Student: The target is Tubulin-specific chaperone A, with this sequence: MDLKRQVKVKTGVVKRLRKELAMYEQEKIQNDKRVEDMKASGADTYDVRQAERVADESAMMIPDCKVRFEAAIVDLQNLTDAEKENEEINGTEEFKLALEALEG

The starting minibinder is: SDEKLDEALEKRQKFTAIWDDIIQKGLNKALAKGLPSAGEIRKALNKLGKALTELEEAIEKLSEEEIEKKLDKIAEEIEKYIDKAKEIIAKQ

The predicted pose of the binder on its target:
Amino acid sequence: MDLKRQVKVKTGVVKRLRKELAMYEQEKIQNDKRVEDMKASGADTYDVRQAERVADESAMMIPDCKVRFEAAIVDLQNLTDAEKENEEINGTEEFKLALEALEG
Amino acid sequence: SDEKLDEALEKRQKFTAIWDDIIQKGLNKALAKGLPSAGEIRKALNKLGKALTELEEAIEKLSEEEIEKKLDKIAEEIEKYIDKAKEIIAKQ
């Protein structure tokens, strides 16, 4: 796999994991609020327990996603550092987008 | 070999766009109403999106045949759950 494609793939992974992490964190907030609202309104205990299970499942995605995101950042950073003086790549759009993805 | 990788990346981008549209436009509203089927569909789509990302994380370790096989299987399942999500959204 050539360097430009490697940069593009690793950049995509960083961007997707950042987005997935934000999505899971929002899902946790929404699910926790739904459980709170159901309890405050006196919802059936079975329905509350099902909502709590959904909230727990979404929350479990966050630690795995964080670990993979941090690894993806390190991987992309290592690639850009290794190639930062490579004139065949350091002026490309792919390299620019990789640096932007690392900034966040 | 590089052609199959490019195809995989293109499929991933298409599914990401469809996924974001479905979530933004309707599935979140169904989830707010507490519809159990919407929750199961989001859970399934999240797992499949994770599988696509994991495939890309591992892409240098896999043969082209393995990539194609895994991608085809994941794409089939994603399309099934997208169809289910569209049905729920249409009822809103």

Tutor: Every structure and change in binding here is predicted, not measured.

Student: The first trial makes the binder swaps R12D, G34H and N46Y. What happens?

Tutor: R12 forms a salt bridge with target E20 and lies against target R16, G34 grazes target R34, and N46 contacts target Y24 and E27. Predicted binding is weaker. The pose shifts, Y46 meets target Y24, M61 and D64, and H34 has no stable partner. D12 loses the salt bridge, which may contribute.

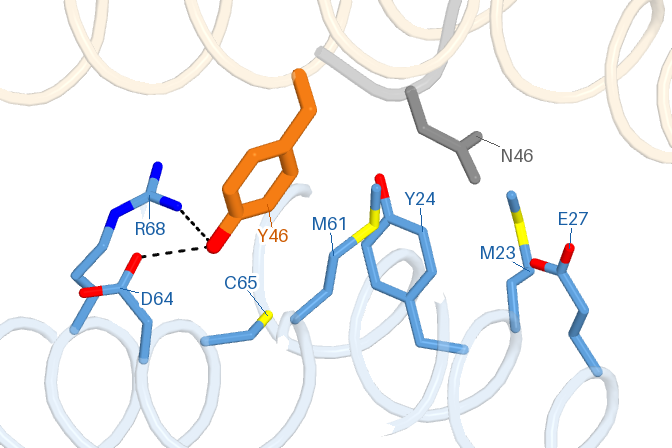
N46Y near target Y24, E27, M61 and D64, with the old side chain gray, the new one orange and target residues blue. The close-ups each come from a single predicted structure, whose polar contacts are dashed; a bond that most other predictions lack is treated as absent in the text.

Student: What about E57Q with I59F?

Tutor: Binder E57 pairs with target R68, while I59 brushes target M1 and V9. The modelled interface deteriorates sharply. No reliable pose emerges, so lost charge pairing and crowding by phenylalanine are only guesses.

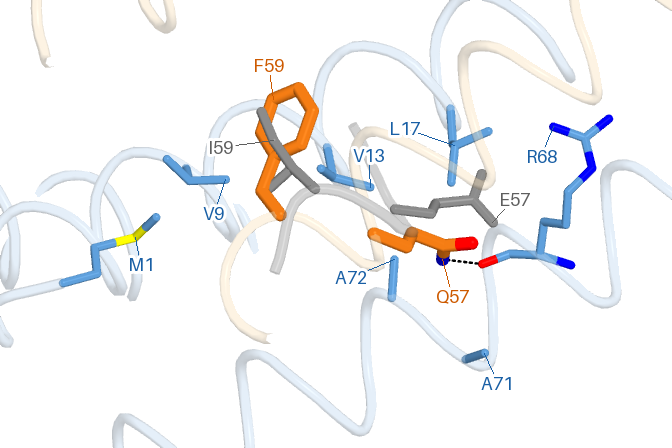
E57Q and I59F with target M1, V9 and R68.

Student: And L5R with D20P?

Tutor: L5 rests against target M1 and R5, and D20 pairs with target K19. This variant is inferior by the score, and its placement is uncertain. Arginine might repel target R5, and proline could disturb the binder's first helix.

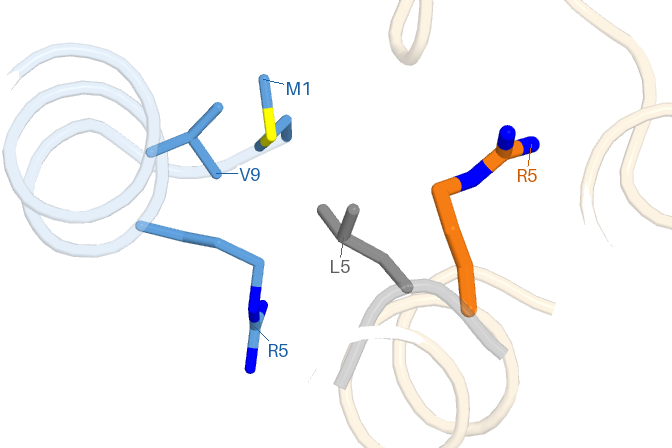
L5R, laid onto the earlier design's pose, beside target M1, R5 and V9.

Student: How do D6A and E54D fare?

Tutor: D6 bridges to target R5; E54 lies against target R68, near the like charge of target D64. Predicted binding is much weaker, with no trustworthy pose. Alanine cannot keep the salt bridge, though either swap could be responsible.

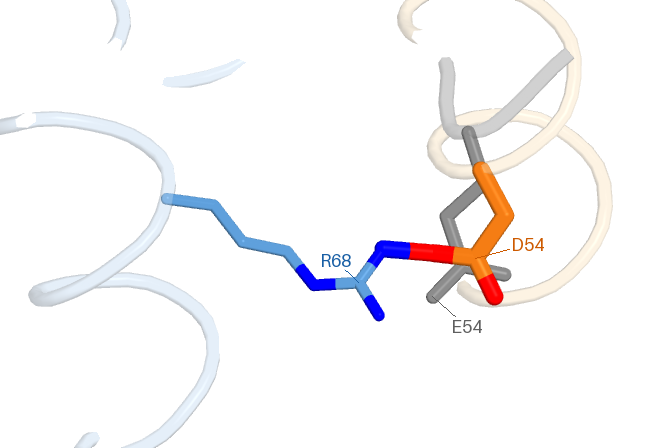
E54D beside target R68.

Student: What do D2E, D20Q and E60D do?

Tutor: The original residues form salt bridges with target R5, K19 and K10, respectively. The result is far inferior by the score, so the start remains the running best. Two swaps preserve charge, and without a dependable pose the contacts offer no explanation.

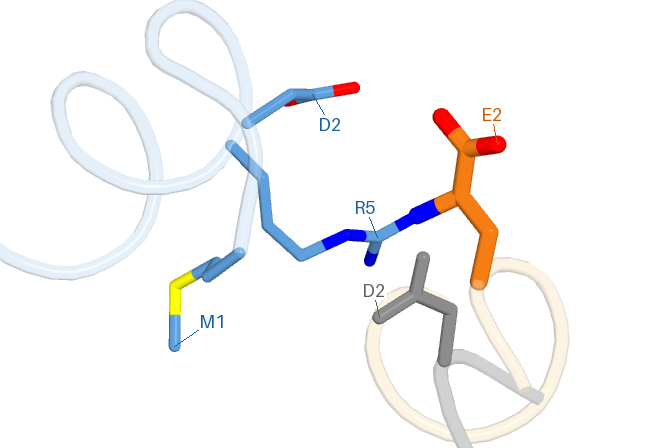
Binder D2E near target M1, D2 and R5.

Student: What follows from G49S and E60L?

Tutor: Both sit in the second helix, where G49 grazes target E20 and E60 pairs with target K10. Predicted binding is much stronger, making this the running best. In a shifted pose, S49 hydrogen-bonds to target R16 and E20, while L60 nestles among target M1, Q6, V9 and K10. Serine's hydroxyl plausibly suits the charged pair, and leucine the nonpolar parts of its neighbours, but their contributions cannot be separated.

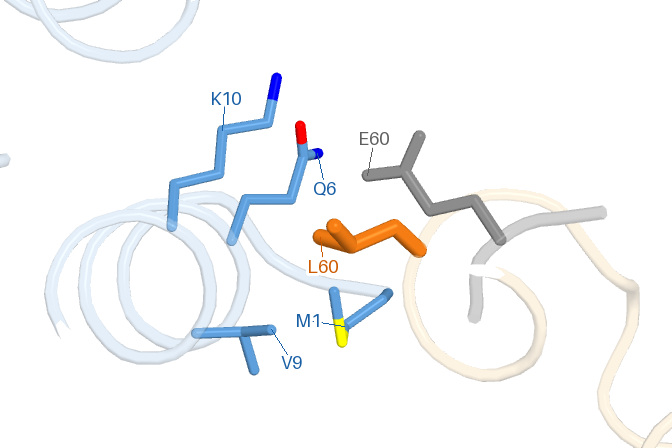
E60L among target M1, Q6, V9 and K10.

Student: On that design, what about D6E, R42S and L60N?

Tutor: D6 pairs with target R5, and L60 covers the patch just described. R42 lies along target Y24, E27 and S58, forming a salt bridge with the glutamate. The modelled interface deteriorates greatly. E6 has no lasting contact, S42 hardly reaches the target, and N60 retains only target M1. Lost packing and charge pairing probably both matter.

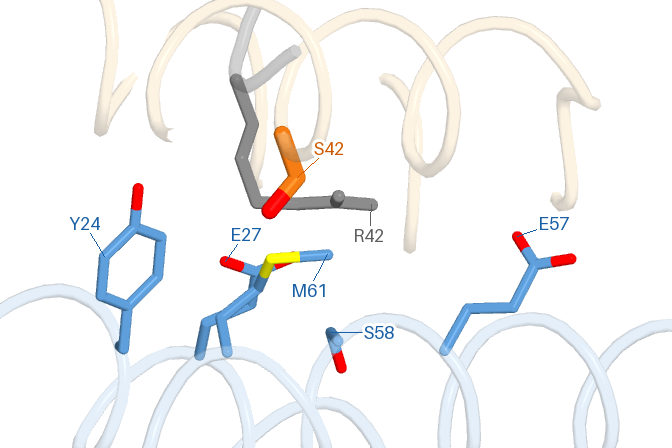
R42S facing target Y24, E27, S58 and M61.

Student: And L9P with E56D?

Tutor: L9 touches target R5; E56 rests on target V9 and V13 and bridges to target R16. Predicted binding is far weaker. The pose moves, P9 meets target V9, and D56 keeps only target V13. Aspartate may be too short for the bridge, and proline may distort the first helix.

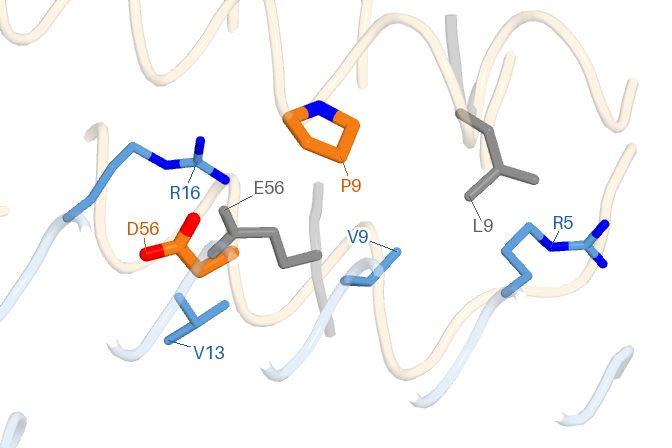
E56D and L9P with target R5, V9, V13 and R16.

Student: How about Q24D and K25N?

Tutor: Neither of these first-helix residues has a steady target contact beforehand. The variant is superior by the score and becomes the running best. D24 forms a salt bridge with target K19 as binder D20 loses its own, and binder I23 and L45 gain packing. N25 stays out of contact. The new pairing may help, although neither swap is tested alone.

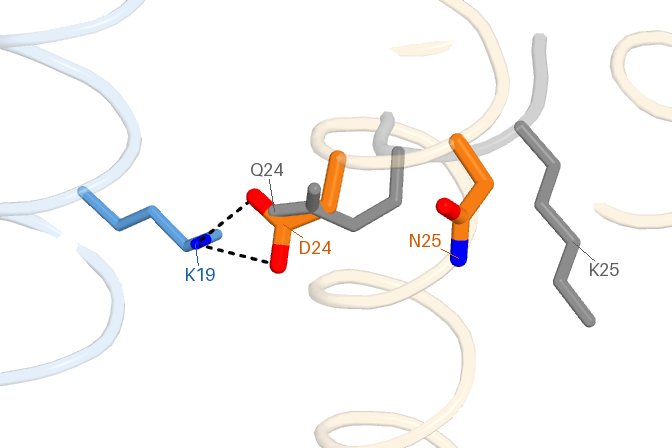
Q24D and K25N with target K19.

Student: What comes of L31Y, L45Y and I59M?

Tutor: L31 touches target E27, L45 target M23, and I59 target M1 and V9. Predicted binding is much weaker. Yet Y31 hydrogen-bonds to target E27 and Y45 adds target E20, while M59 loses target M1. These contacts do not readily explain so large a drop.

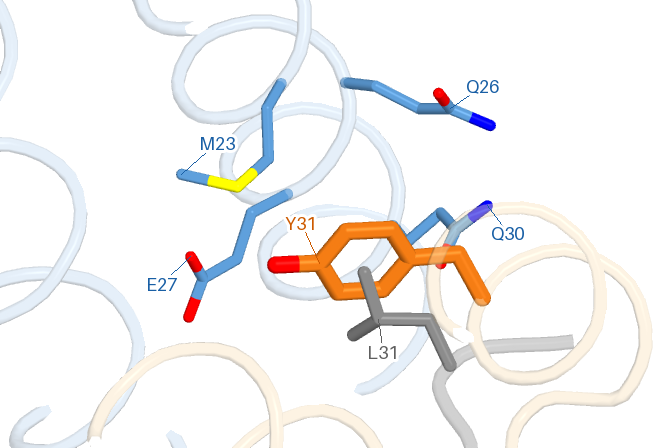
L31Y near target E27 and Q30.

Student: And L9F, W19P and L27Y?

Tutor: In the first helix, L9 meets target R5, W19 target R16 and E20, and L27 target M23. Predicted binding is about unchanged, so the running best stays. F9 adds target V9 and Y27 hydrogen-bonds to target E27, but P19 only skims target R16. Gains may offset the loss of tryptophan's broad surface.

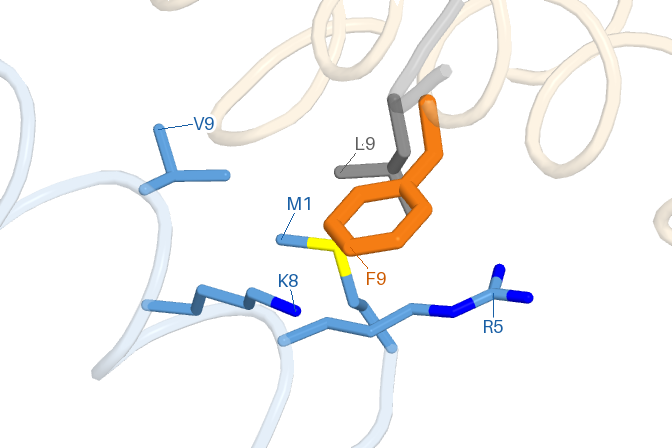
L9F beside target M1, R5, K8 and V9.

Student: What about D24Q with L31Q?

Tutor: D24 pairs with target K19, and L31 leans on target E27. The modelled interface deteriorates. Both glutamines make only glancing contact, although binder D20 regains its bridge to target K19. This suggests that the charge at 24, the packing at 31, or both are useful.

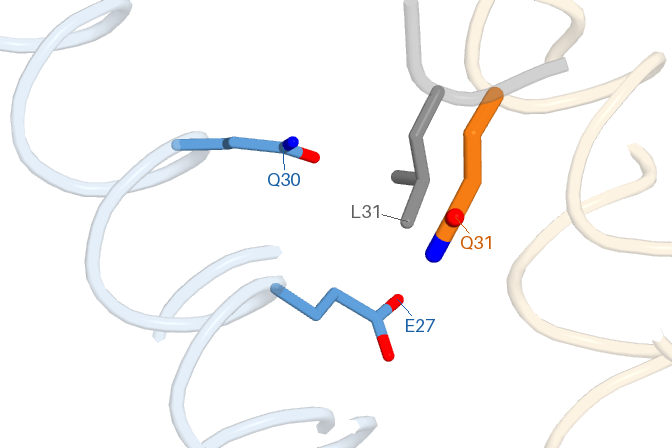
L31Q near target E27 and Q30.

Student: How do S49G and L60E compare?

Tutor: S49 hydrogen-bonds to target R16 and E20, and L60 here lies against target V9 and K10. Restoring the starting residues is inferior by the score. G49 loses the hydrogen bonds, while E60 recovers the bridge to target K10 but sits near target D75. The missing hydroxyl and repulsion between the acids could each contribute.

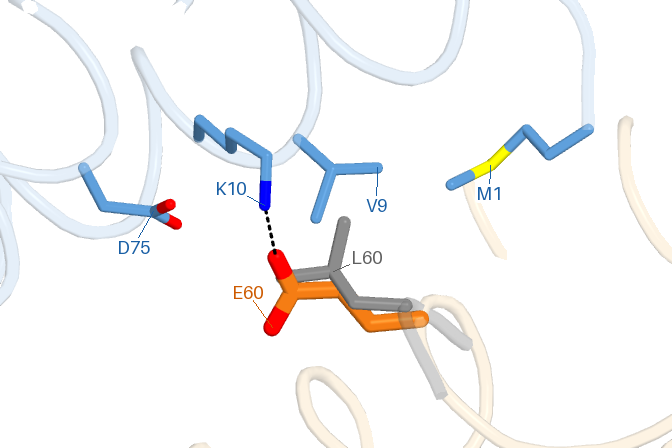
L60E with target V9, K10 and D75.

Student: What happens with F15Y, L27M and N46S?

Tutor: F15 has no regular partner, L27 touches target M23, and N46 hydrogen-bonds to target Y24. The modelled interface improves, and all three swaps enter the running best. Y15 remains out of contact, S46 keeps the hydrogen bond, and M27 spans target M23 and E27. Methionine's flexible reach may help, but its effect is not isolated.

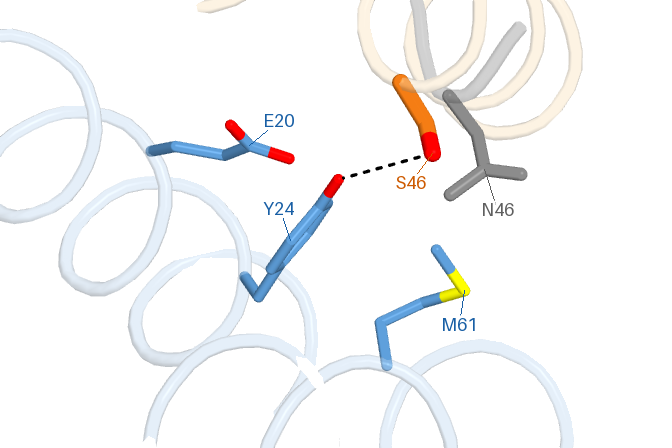
N46S near target E20, Y24 and M61.

Student: And L9F with L45Y?

Tutor: L9 rests on target M1 and R5, and L45 on target M23. The variant is roughly level by the score and is not kept. F9 contacts target R5, K8 and V9, while Y45 moves to target Y24. The rings seem to trade one set of contacts for another.

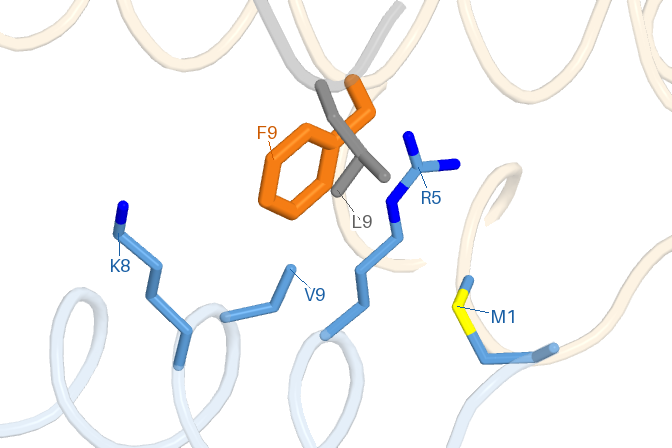
L9F with target M1, R5, K8 and V9.

Student: What about R42Y and L60H?

Tutor: R42 bridges to target E27 and lies along target Y24, S58 and M61; L60 covers target M1, Q6, V9 and K10. Predicted binding is far weaker. Y42 touches target M23, Y24 and E27 without a salt bridge, and H60 keeps leucine's neighbours. The lost charge, or a more polar side chain on that patch, could account for it.

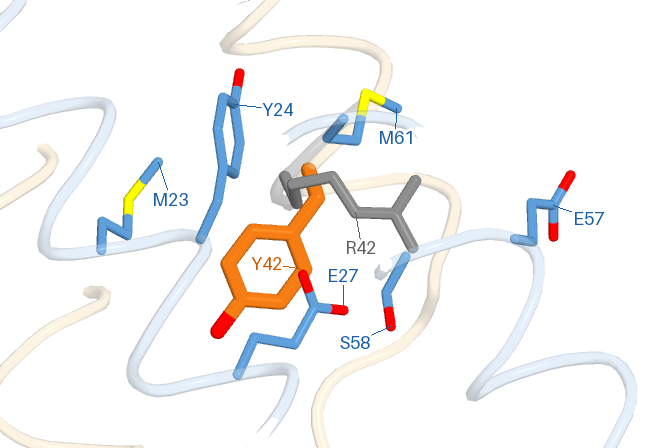
R42Y facing target M23, Y24, E27, S58 and M61.

Student: Which design is best overall?

Tutor: The one carrying F15Y, Q24D, K25N, L27M, N46S, G49S and E60L. Its interface is confidently modelled, and its predicted binding is much stronger than the start's. Its sequence is: SDEKLDEALEKRQKYTAIWDDIIDNGMNKALAKGLPSAGEIRKALSKLSKALTELEEAILKLSEEEIEKKLDKIAEEIEKYIDKAKEIIAKQ

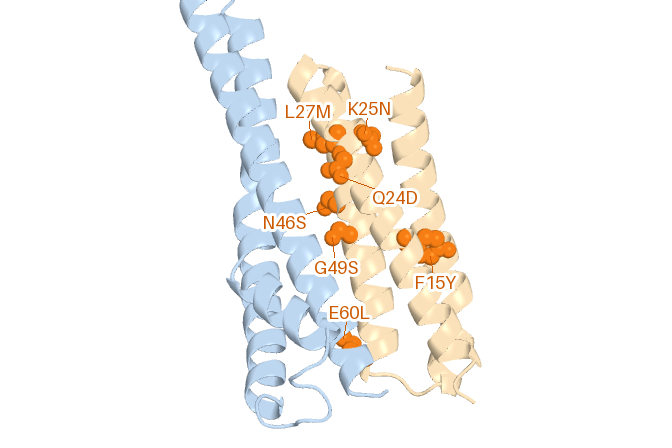
The final complex, with the target pale blue, the binder pale orange and side chains that differ from the start as orange spheres.

Student: So what does this target want from a binder?

Tutor: On the binder's second helix, the predictions favor leucine at 60 against target M1, Q6, V9 and K10, and a small hydrogen-bonding serine at 49 for target R16 and E20. They also favor arginine at 42 for target E27, glutamate at 56 for target R16, and a compact polar residue at 46 for target Y24.

On the first helix, they favor acids at 6, 20 and 24 facing target R5 and K19, and nonpolar side chains at 23, 27 and 31 around target M23 and E27. Position 9 appears to accept leucine or phenylalanine.

Because the swaps come in groups, these preferences are inferences. The predictions argue against polar residues at 60, replacing the arginine at 42, shortening the acid at 56, and adding aromatic bulk merely to gain contacts. Proline in the first helix never accompanies an improvement, though one variant containing it holds level.